# Design review: a minibinder for a Nocardia EFTu-like domain protein

The target is a translation elongation factor EFTu-like domain-containing protein from Nocardia.

Target sequence, possibly a single domain of the protein: MTEVNFTVTDVFDIQTRDGLLVAGQLVSGEITAGDVLRNATTGKPVTVLGVEFHSSREPGRFTLIIDRRDHAHIQVGQHLEGPR

Starting binder: NFNLGGKPGVLNKLQAEILLNFVIKDAFGGKLSRKYYKRLITDKKFLKKFIKFAERYLRERGLNVEIPVKHAREVFRDFYEALFINQ

Computed backbone of the complex, before any changes:
């Protein structure tokens, strides 16, 4: 059982989508749509609505679709972890 | 932060890759032909038109960005190779 660790590198708020595009590096674990991660610094929840793979040249790089309601729970440079 | 109220945020290559992929999926349903990608790589005028479209598409959706031609060209070369060459 490997805990998720994901480092946030970019946040893109696109108005016509239901969620945020949150790009980063998956350091450990696996992320699946429906997972609820947490901000490692604040403990606040981050709901994953989807996972997109966008680069074959950068292993471990993913773009997450995050519930827009959790926008305030995410900043570039922070880590997402979980589930517990 | 790429808000509408300021000057455009200039994308690095990785950011350009993420957002160009989004535009292709969202605006075109992910359905660009091999020839279309090849033209993006080889025809600088066509590439610049696509970049202007992509910048406008993103701006209409709340992201005020500038996509450097150099990065876009590299990104489309990478997409072409991944989709049609390195399978």
């Amino acid at each position: 059982m490997t805990e998720v660790n994901f480092t946030v590198t970019d946040v893109f708020d696109i108005q016509t989508r239901d969620g945020l595009l949150v790009a980063g590096q998956l350091v450990s674990g696996e992320i699946t749509a429906g997972d609820v991660l947490r901000n490692a610094t604040t403990g606040k929840p981050v709901t994953v609505l989807g996972v997109e793979f966008h680069s074959s040249r950068e292993p471990g790089r993913f773009t997450l679709i995050i519930d827009r309601r959790d926008h305030a729970h995410i900043q570039v440079g922070q880590h997402l972890e979980g589930p517990r | 932060n790429f808000n509408l109220g300021g000057k455009p945020g200039v994308l690095n290559k990785l950011q350009a890759e993420i957002l160009l992929n989004f535009v292709i999926k969202d605006a075109f349903g992910g359905k660009l032909s091999r020839k279309y990608y090849k033209r993006l790589i080889t025809d600088k005028k066509f590439l610049k038109k696509f970049i202007k479209f992509a910048e406008r598409y993103l701006r209409e959706r709340g992201l005020n960005v500038e996509i450097p031609v150099k990065h876009a060209r590299e990104v489309f070369r990478d997409f072409y190779e991944a989709l049609f060459i390195n399978q």

All structures and binding effects are computed rather than measured, with variants compared by a model's score for the interface.

## Leu63Ile

Leu63Ile, in a binder loop, is inferior to the starting design by the score. Leucine rests against target Phe12 and Ile14, whereas isoleucine reaches only Ile14, and the salt bridge from binder Glu81 to target Arg57 also disappears. Since both side chains are hydrophobic, shape probably matters here. The starting design remains the parent.

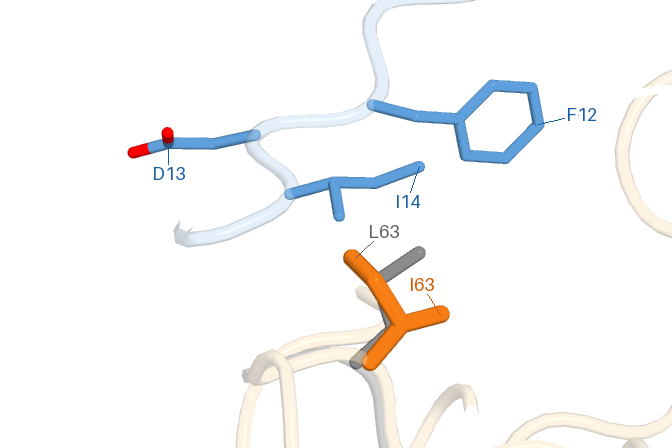
Leu63Ile beside target Phe12, Asp13 and Ile14, with the old side chain gray, the new one orange and target residues blue. Dashes in these pictures mark polar contacts in a single prediction; the description keeps to bonds found in a majority of the models.

## Leu63His

With Leu63His, the score is far inferior to the parent's. The model cannot place this variant reliably, so there are no new contacts to interpret. A polar ring is presumably a poor substitute for leucine against target Phe12 and Ile14.

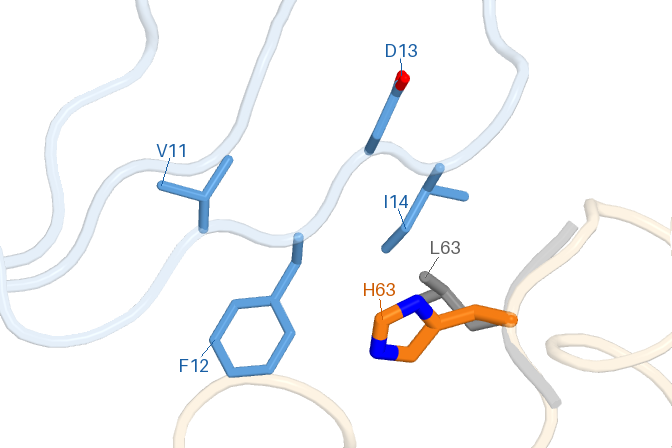
Leu63His with target Val11, Phe12, Asp13 and Ile14.

## Leu63Glu

Leu63Glu scores as far inferior. Glutamate still touches target Phe12 and hydrogen-bonds to the backbone of target Asp13, but it gives up Ile14. The new bond likely cannot repay the lost packing and the cost of putting a charge on a hydrophobic patch.

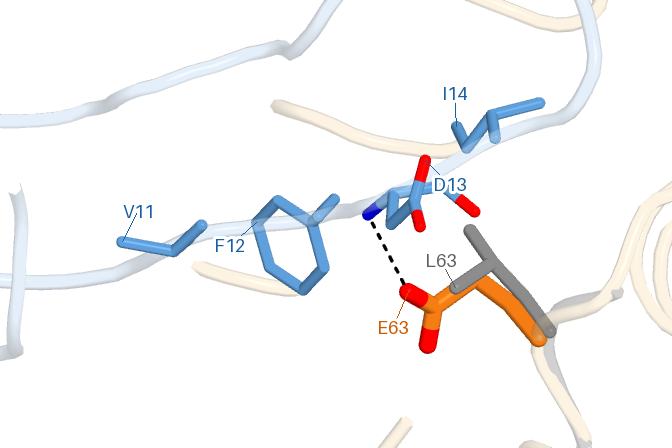
Leu63Glu beside the target stretch from Val11 to Ile14.

## Glu17Tyr + Phe22Tyr

Glu17Tyr + Phe22Tyr, both in binder helix 1, give a far inferior score. Position 17 trades its hydrogen bond and packing with target Ser55 for contact with target His54. Tyr22 keeps phenylalanine's contacts with target Ile14 and Leu21 but loses target Arg17. Either swap could be responsible.

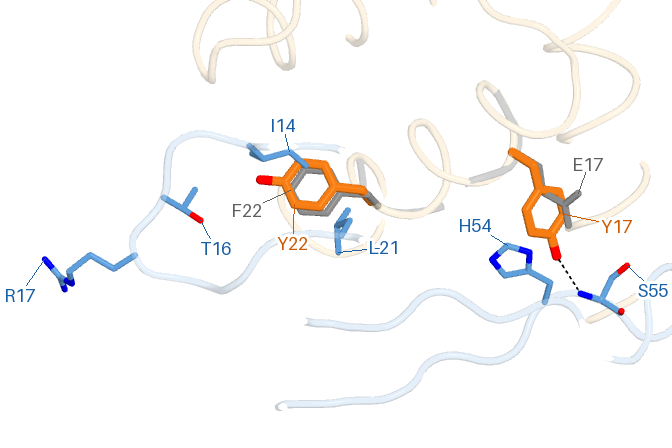
Glu17Tyr + Phe22Tyr with target Ile14, Arg17, Leu21, His54 and Ser55.

## Leu14Tyr

Leu14Tyr, in helix 1, is about level with the parent by the score. Leucine only grazes target His54 and Arg61. Tyrosine lies against target Ala23 and Arg61 and hydrogen-bonds to the backbone of target Gly24, while binder Ile18 also reaches Ala23. The extra contacts bring no clear predicted benefit, and the swap is not kept.

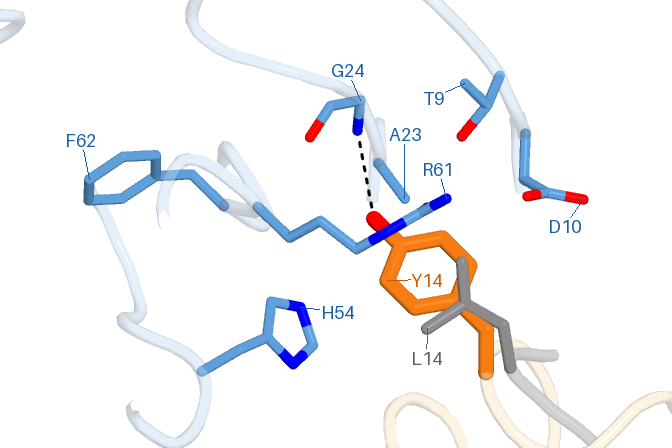
Leu14Tyr near target Ala23, Gly24, His54 and Arg61.

## Phe22Trp

Phe22Trp leaves the score essentially unchanged. The larger ring still covers target Ile14 and Leu21 but, like tyrosine, loses target Arg17. That contact therefore seems dispensable, and its loss alone is unlikely to explain the double tyrosine result. The parent keeps Phe22.

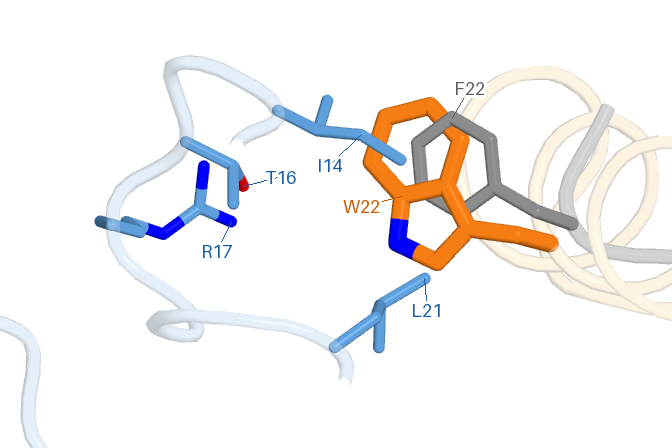
Phe22Trp with target Ile14, Thr16, Arg17 and Leu21.

## Gln15Tyr

The helix 1 swap Gln15Tyr is far inferior by the score. The binder's glutamine hydrogen-bonds to target Asp10 while lying against target Phe12, and with tyrosine no dependable complex emerges. A bulky, rigid ring may be unable to serve both neighbours.

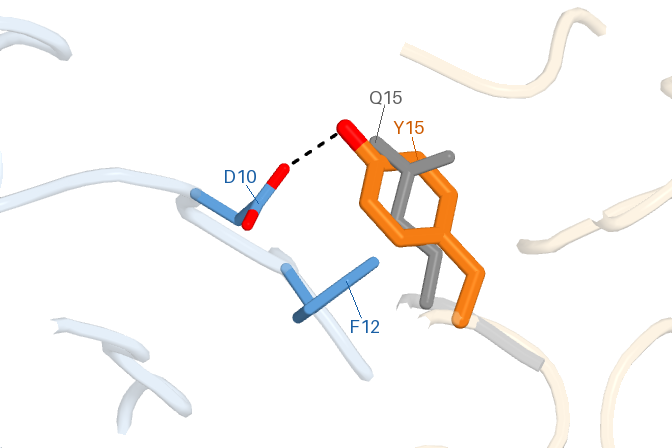
Gln15Tyr beside target Asp10 and Phe12.

## Leu14Arg + Asp78Glu

Leu14Arg + Asp78Glu is superior by the score and becomes the parent. Where leucine made only glancing contact, Arg14 forms a salt bridge with target Asp10 and leans on target Arg61 despite their like charges. In helix 4, Glu78 retains aspartate's packing and salt bridge with target Arg57. Binder Ile18 and Asn21 gain contacts with target Ala23 and His54, respectively. The new charge pair is a plausible cause, but neither swap is tested alone.

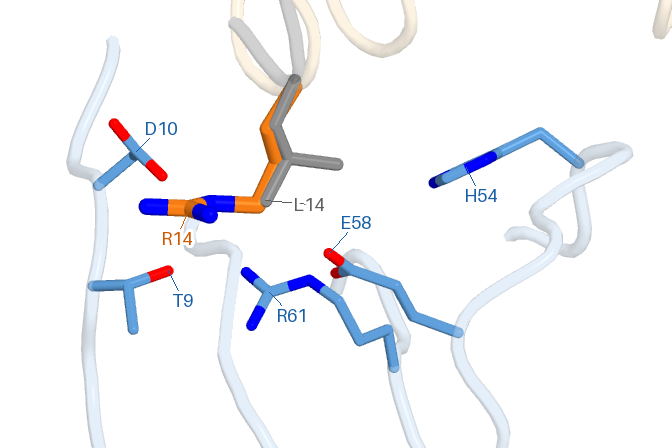
Leu14Arg among target Asp10, His54, Glu58 and Arg61.

## Arg14Glu + Phe22Glu

The score rates Arg14Glu + Phe22Glu far inferior to the new parent. Glu14 forms a salt bridge with target Arg61 and a hydrogen bond to target His54, but sits near the negative Asp10. Glu22 pairs with target Arg17 and still touches Leu21, yet leaves target Ile14 and approaches target Glu52.

Elsewhere, binder Lys25 comes close to the like charge of target Arg17, binder Ile18 loses target Ala23, and binder Glu81 loses its salt bridge. Repulsion and lost packing probably outweigh the new pairs, though each swap's share is unknown.

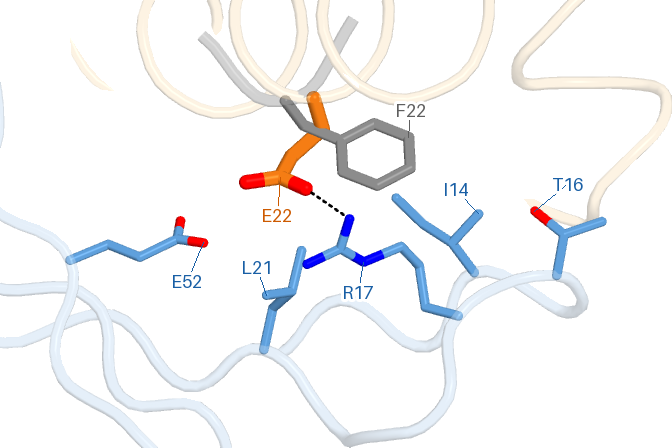
Phe22Glu with target Ile14, Arg17, Leu21 and Glu52.

## Gln15Ser + Glu17Asp

Gln15Ser + Glu17Asp shortens two helix 1 side chains and is far inferior by the score. Serine preserves the hydrogen bond to target Asp10 but no longer reaches Phe12. Asp17 keeps the parent's hydrogen bond to target His54, while losing packing against His54 and Ser56 and a bond to the Ser56 backbone. It gains a salt bridge with target Arg57 as binder Glu81 loses its own. Keeping some of the polar bonds appears insufficient without the reach of the longer side chains.

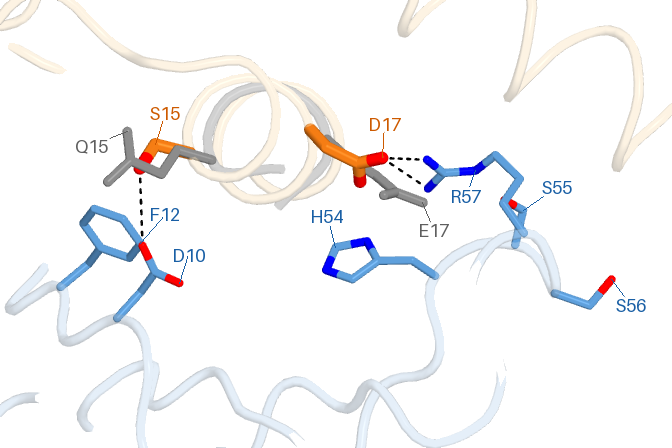
Gln15Ser + Glu17Asp with target Asp10, Phe12, His54, Ser56 and Arg57.

## Leu19Lys + Glu78Asp

For Leu19Lys + Glu78Asp, the score is far inferior, and the binder's placement is uncertain. In the parent, Leu19 of helix 1 contacts target Phe12, and Glu78 pairs with target Arg57. Aspartate made that same pair in the starting design, so suspicion falls mainly on replacing the hydrophobic leucine with a charge.

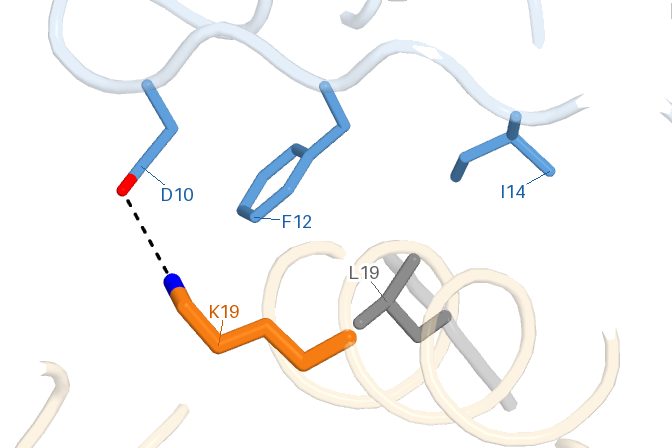
Leu19Lys near target Asp10, Phe12 and Ile14.

## Leu19Phe

Leu19Phe alone is far inferior by the score. The model finds no convincing arrangement once a ring replaces the leucine next to target Phe12. Hydrophobicity is apparently not enough, and the site may need leucine's size and shape.

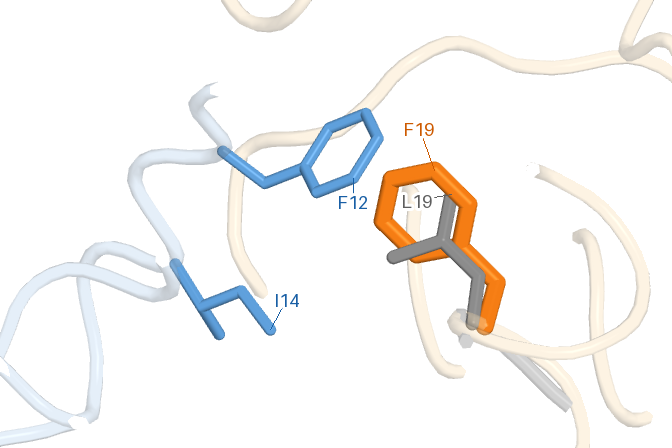
Leu19Phe beside target Phe12 and Ile14.

## Leu19Tyr + Asp26His

Leu19Tyr + Asp26His yields a far inferior score and no trustworthy pose. Asp26, also in helix 1, only brushes target Arg17 in the parent. Given the phenylalanine result, the ring at position 19 beside target Phe12 is the likelier cause, although histidine may contribute.

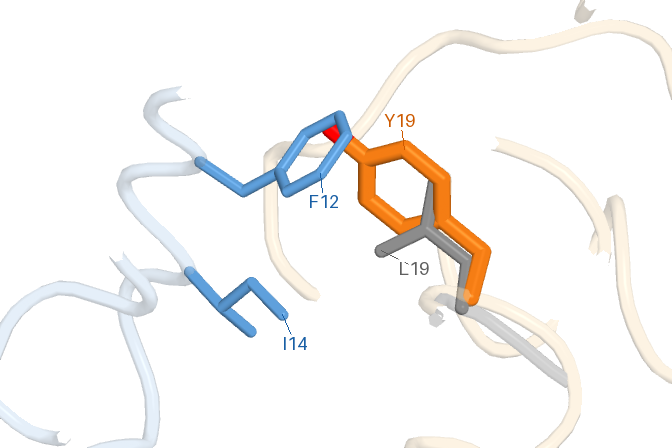
Leu19Tyr, laid onto the parent's pose, with target Phe12 and Ile14.

## Ile18Val

By the score, Ile18Val in helix 1 is superior, and it is carried forward. Isoleucine contacts target Asp10, Phe12 and Ala23, while valine, one carbon smaller, contacts target Phe12 and Thr63. Binder Arg14 switches its salt bridge from target Asp10 to Glu58, and binder Gln15 adds packing against Asp10. The smaller side chain may let the helix settle more comfortably on the target's strands.

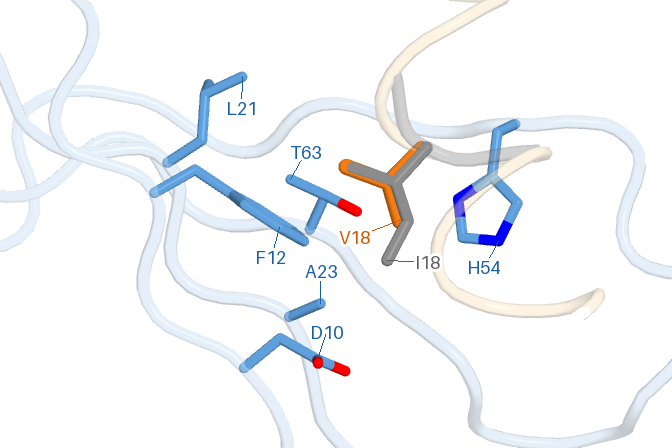
Ile18Val among target Asp10, Phe12, Ala23 and Thr63.

## Phe79Leu

Phe79Leu, in helix 4, scores on a par with the parent. Neither side chain makes a consistent contact with the target, which fits the lack of change. The swap is not retained.

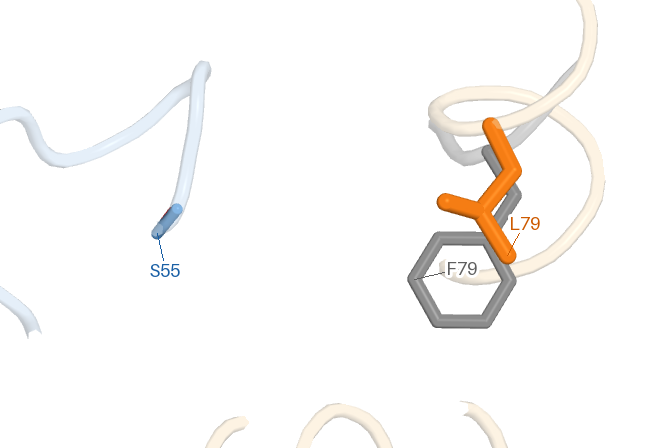
Phe79Leu with target Ser55.

## Arg14Lys + Gln15Leu

Arg14Lys + Gln15Leu comes out far inferior by the score, without a reliable binding mode. Lysine keeps the positive charge but may not reproduce arginine's contacts with target Glu58 and Arg61. Leucine cannot make glutamine's side-chain hydrogen bond to target Asp10. The result agrees with the other swaps of binder Gln15, but does not separate the two changes.

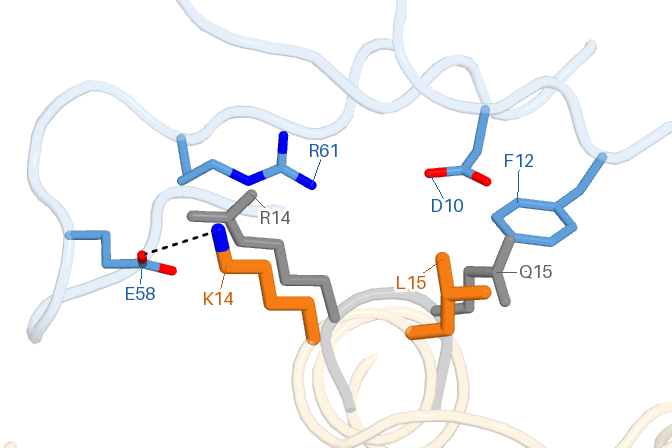
Arg14Lys + Gln15Leu with target Asp10, Phe12, Glu58 and Arg61.

## Phe79Trp

Phe79Trp earns a superior score and is kept. Phenylalanine has no lasting target contact, whereas tryptophan hydrogen-bonds to the backbone of target His54. Its ring NH is a donor that both phenylalanine and leucine lack, which may explain the gain. Binder Glu17 also gains contact with target Ser55 and is no longer close to the negative Glu58. Binder Val18 reaches His54, while binder Arg14 loses packing against Glu58 but keeps the salt bridge.

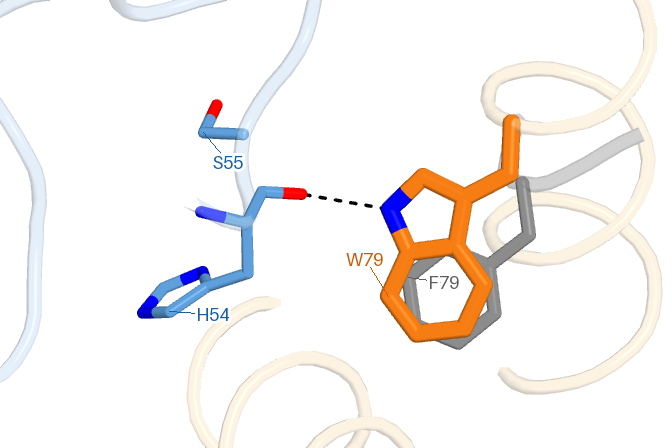
Phe79Trp beside target His54 and Ser55.

## Leu14Arg + Ile18Val + Asp78Glu + Phe79Trp

The best design overall carries these four swaps. It is far superior to the start by the score, and its interface is predicted with confidence.

Final binder: NFNLGGKPGVLNKRQAEVLLNFVIKDAFGGKLSRKYYKRLITDKKFLKKFIKFAERYLRERGLNVEIPVKHAREVFREWYEALFINQ

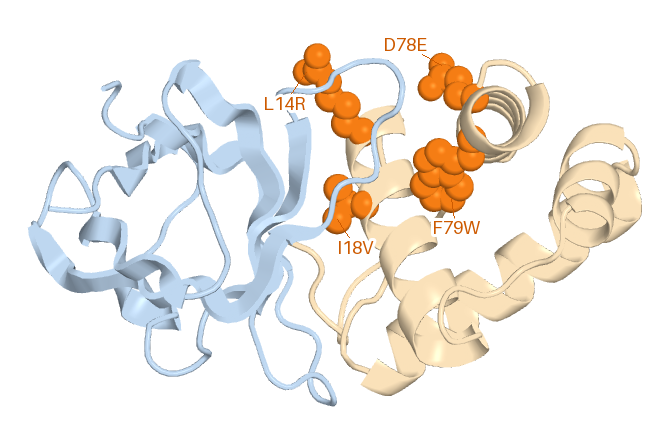
The whole final complex, with the target pale blue, the binder pale orange and the side chains that differ from the start as orange spheres.

## What the predictions favor

The predictions favor well-fitted hydrophobic cover for target Phe12, Ile14 and Leu21, supplied by binder Phe2, Val18, Leu19, Phe22 and Leu63. Leucine is preferred over every alternative tried at 19 and 63, and valine over isoleucine at 18. Position 22 accepts phenylalanine or tryptophan. Alongside this patch, binder Arg61 makes a backbone hydrogen bond with target Gln15, though neither it nor Phe2 is varied.

Around that core, the favored side chains are long and polar. Binder Gln15 spans target Asp10 and Phe12, binder Arg14 pairs with target Glu58, and binder Glu17 bonds to target His54. Binder Glu78 and Glu81 meet target Arg57, and binder Lys25 pairs with target Glu52. The evidence for Arg14, Glu17 and Glu78 comes only from double swaps, while a single swap supports tryptophan at 79, where it reaches the target's His54 backbone.

The predictions argue against replacing binder Gln15, putting rings or charges at 19 or 63, and placing acidic side chains at 14 and 22 together. Above all, they discourage giving up packing on target Phe12 or Ile14 in exchange for a new hydrogen bond or salt bridge.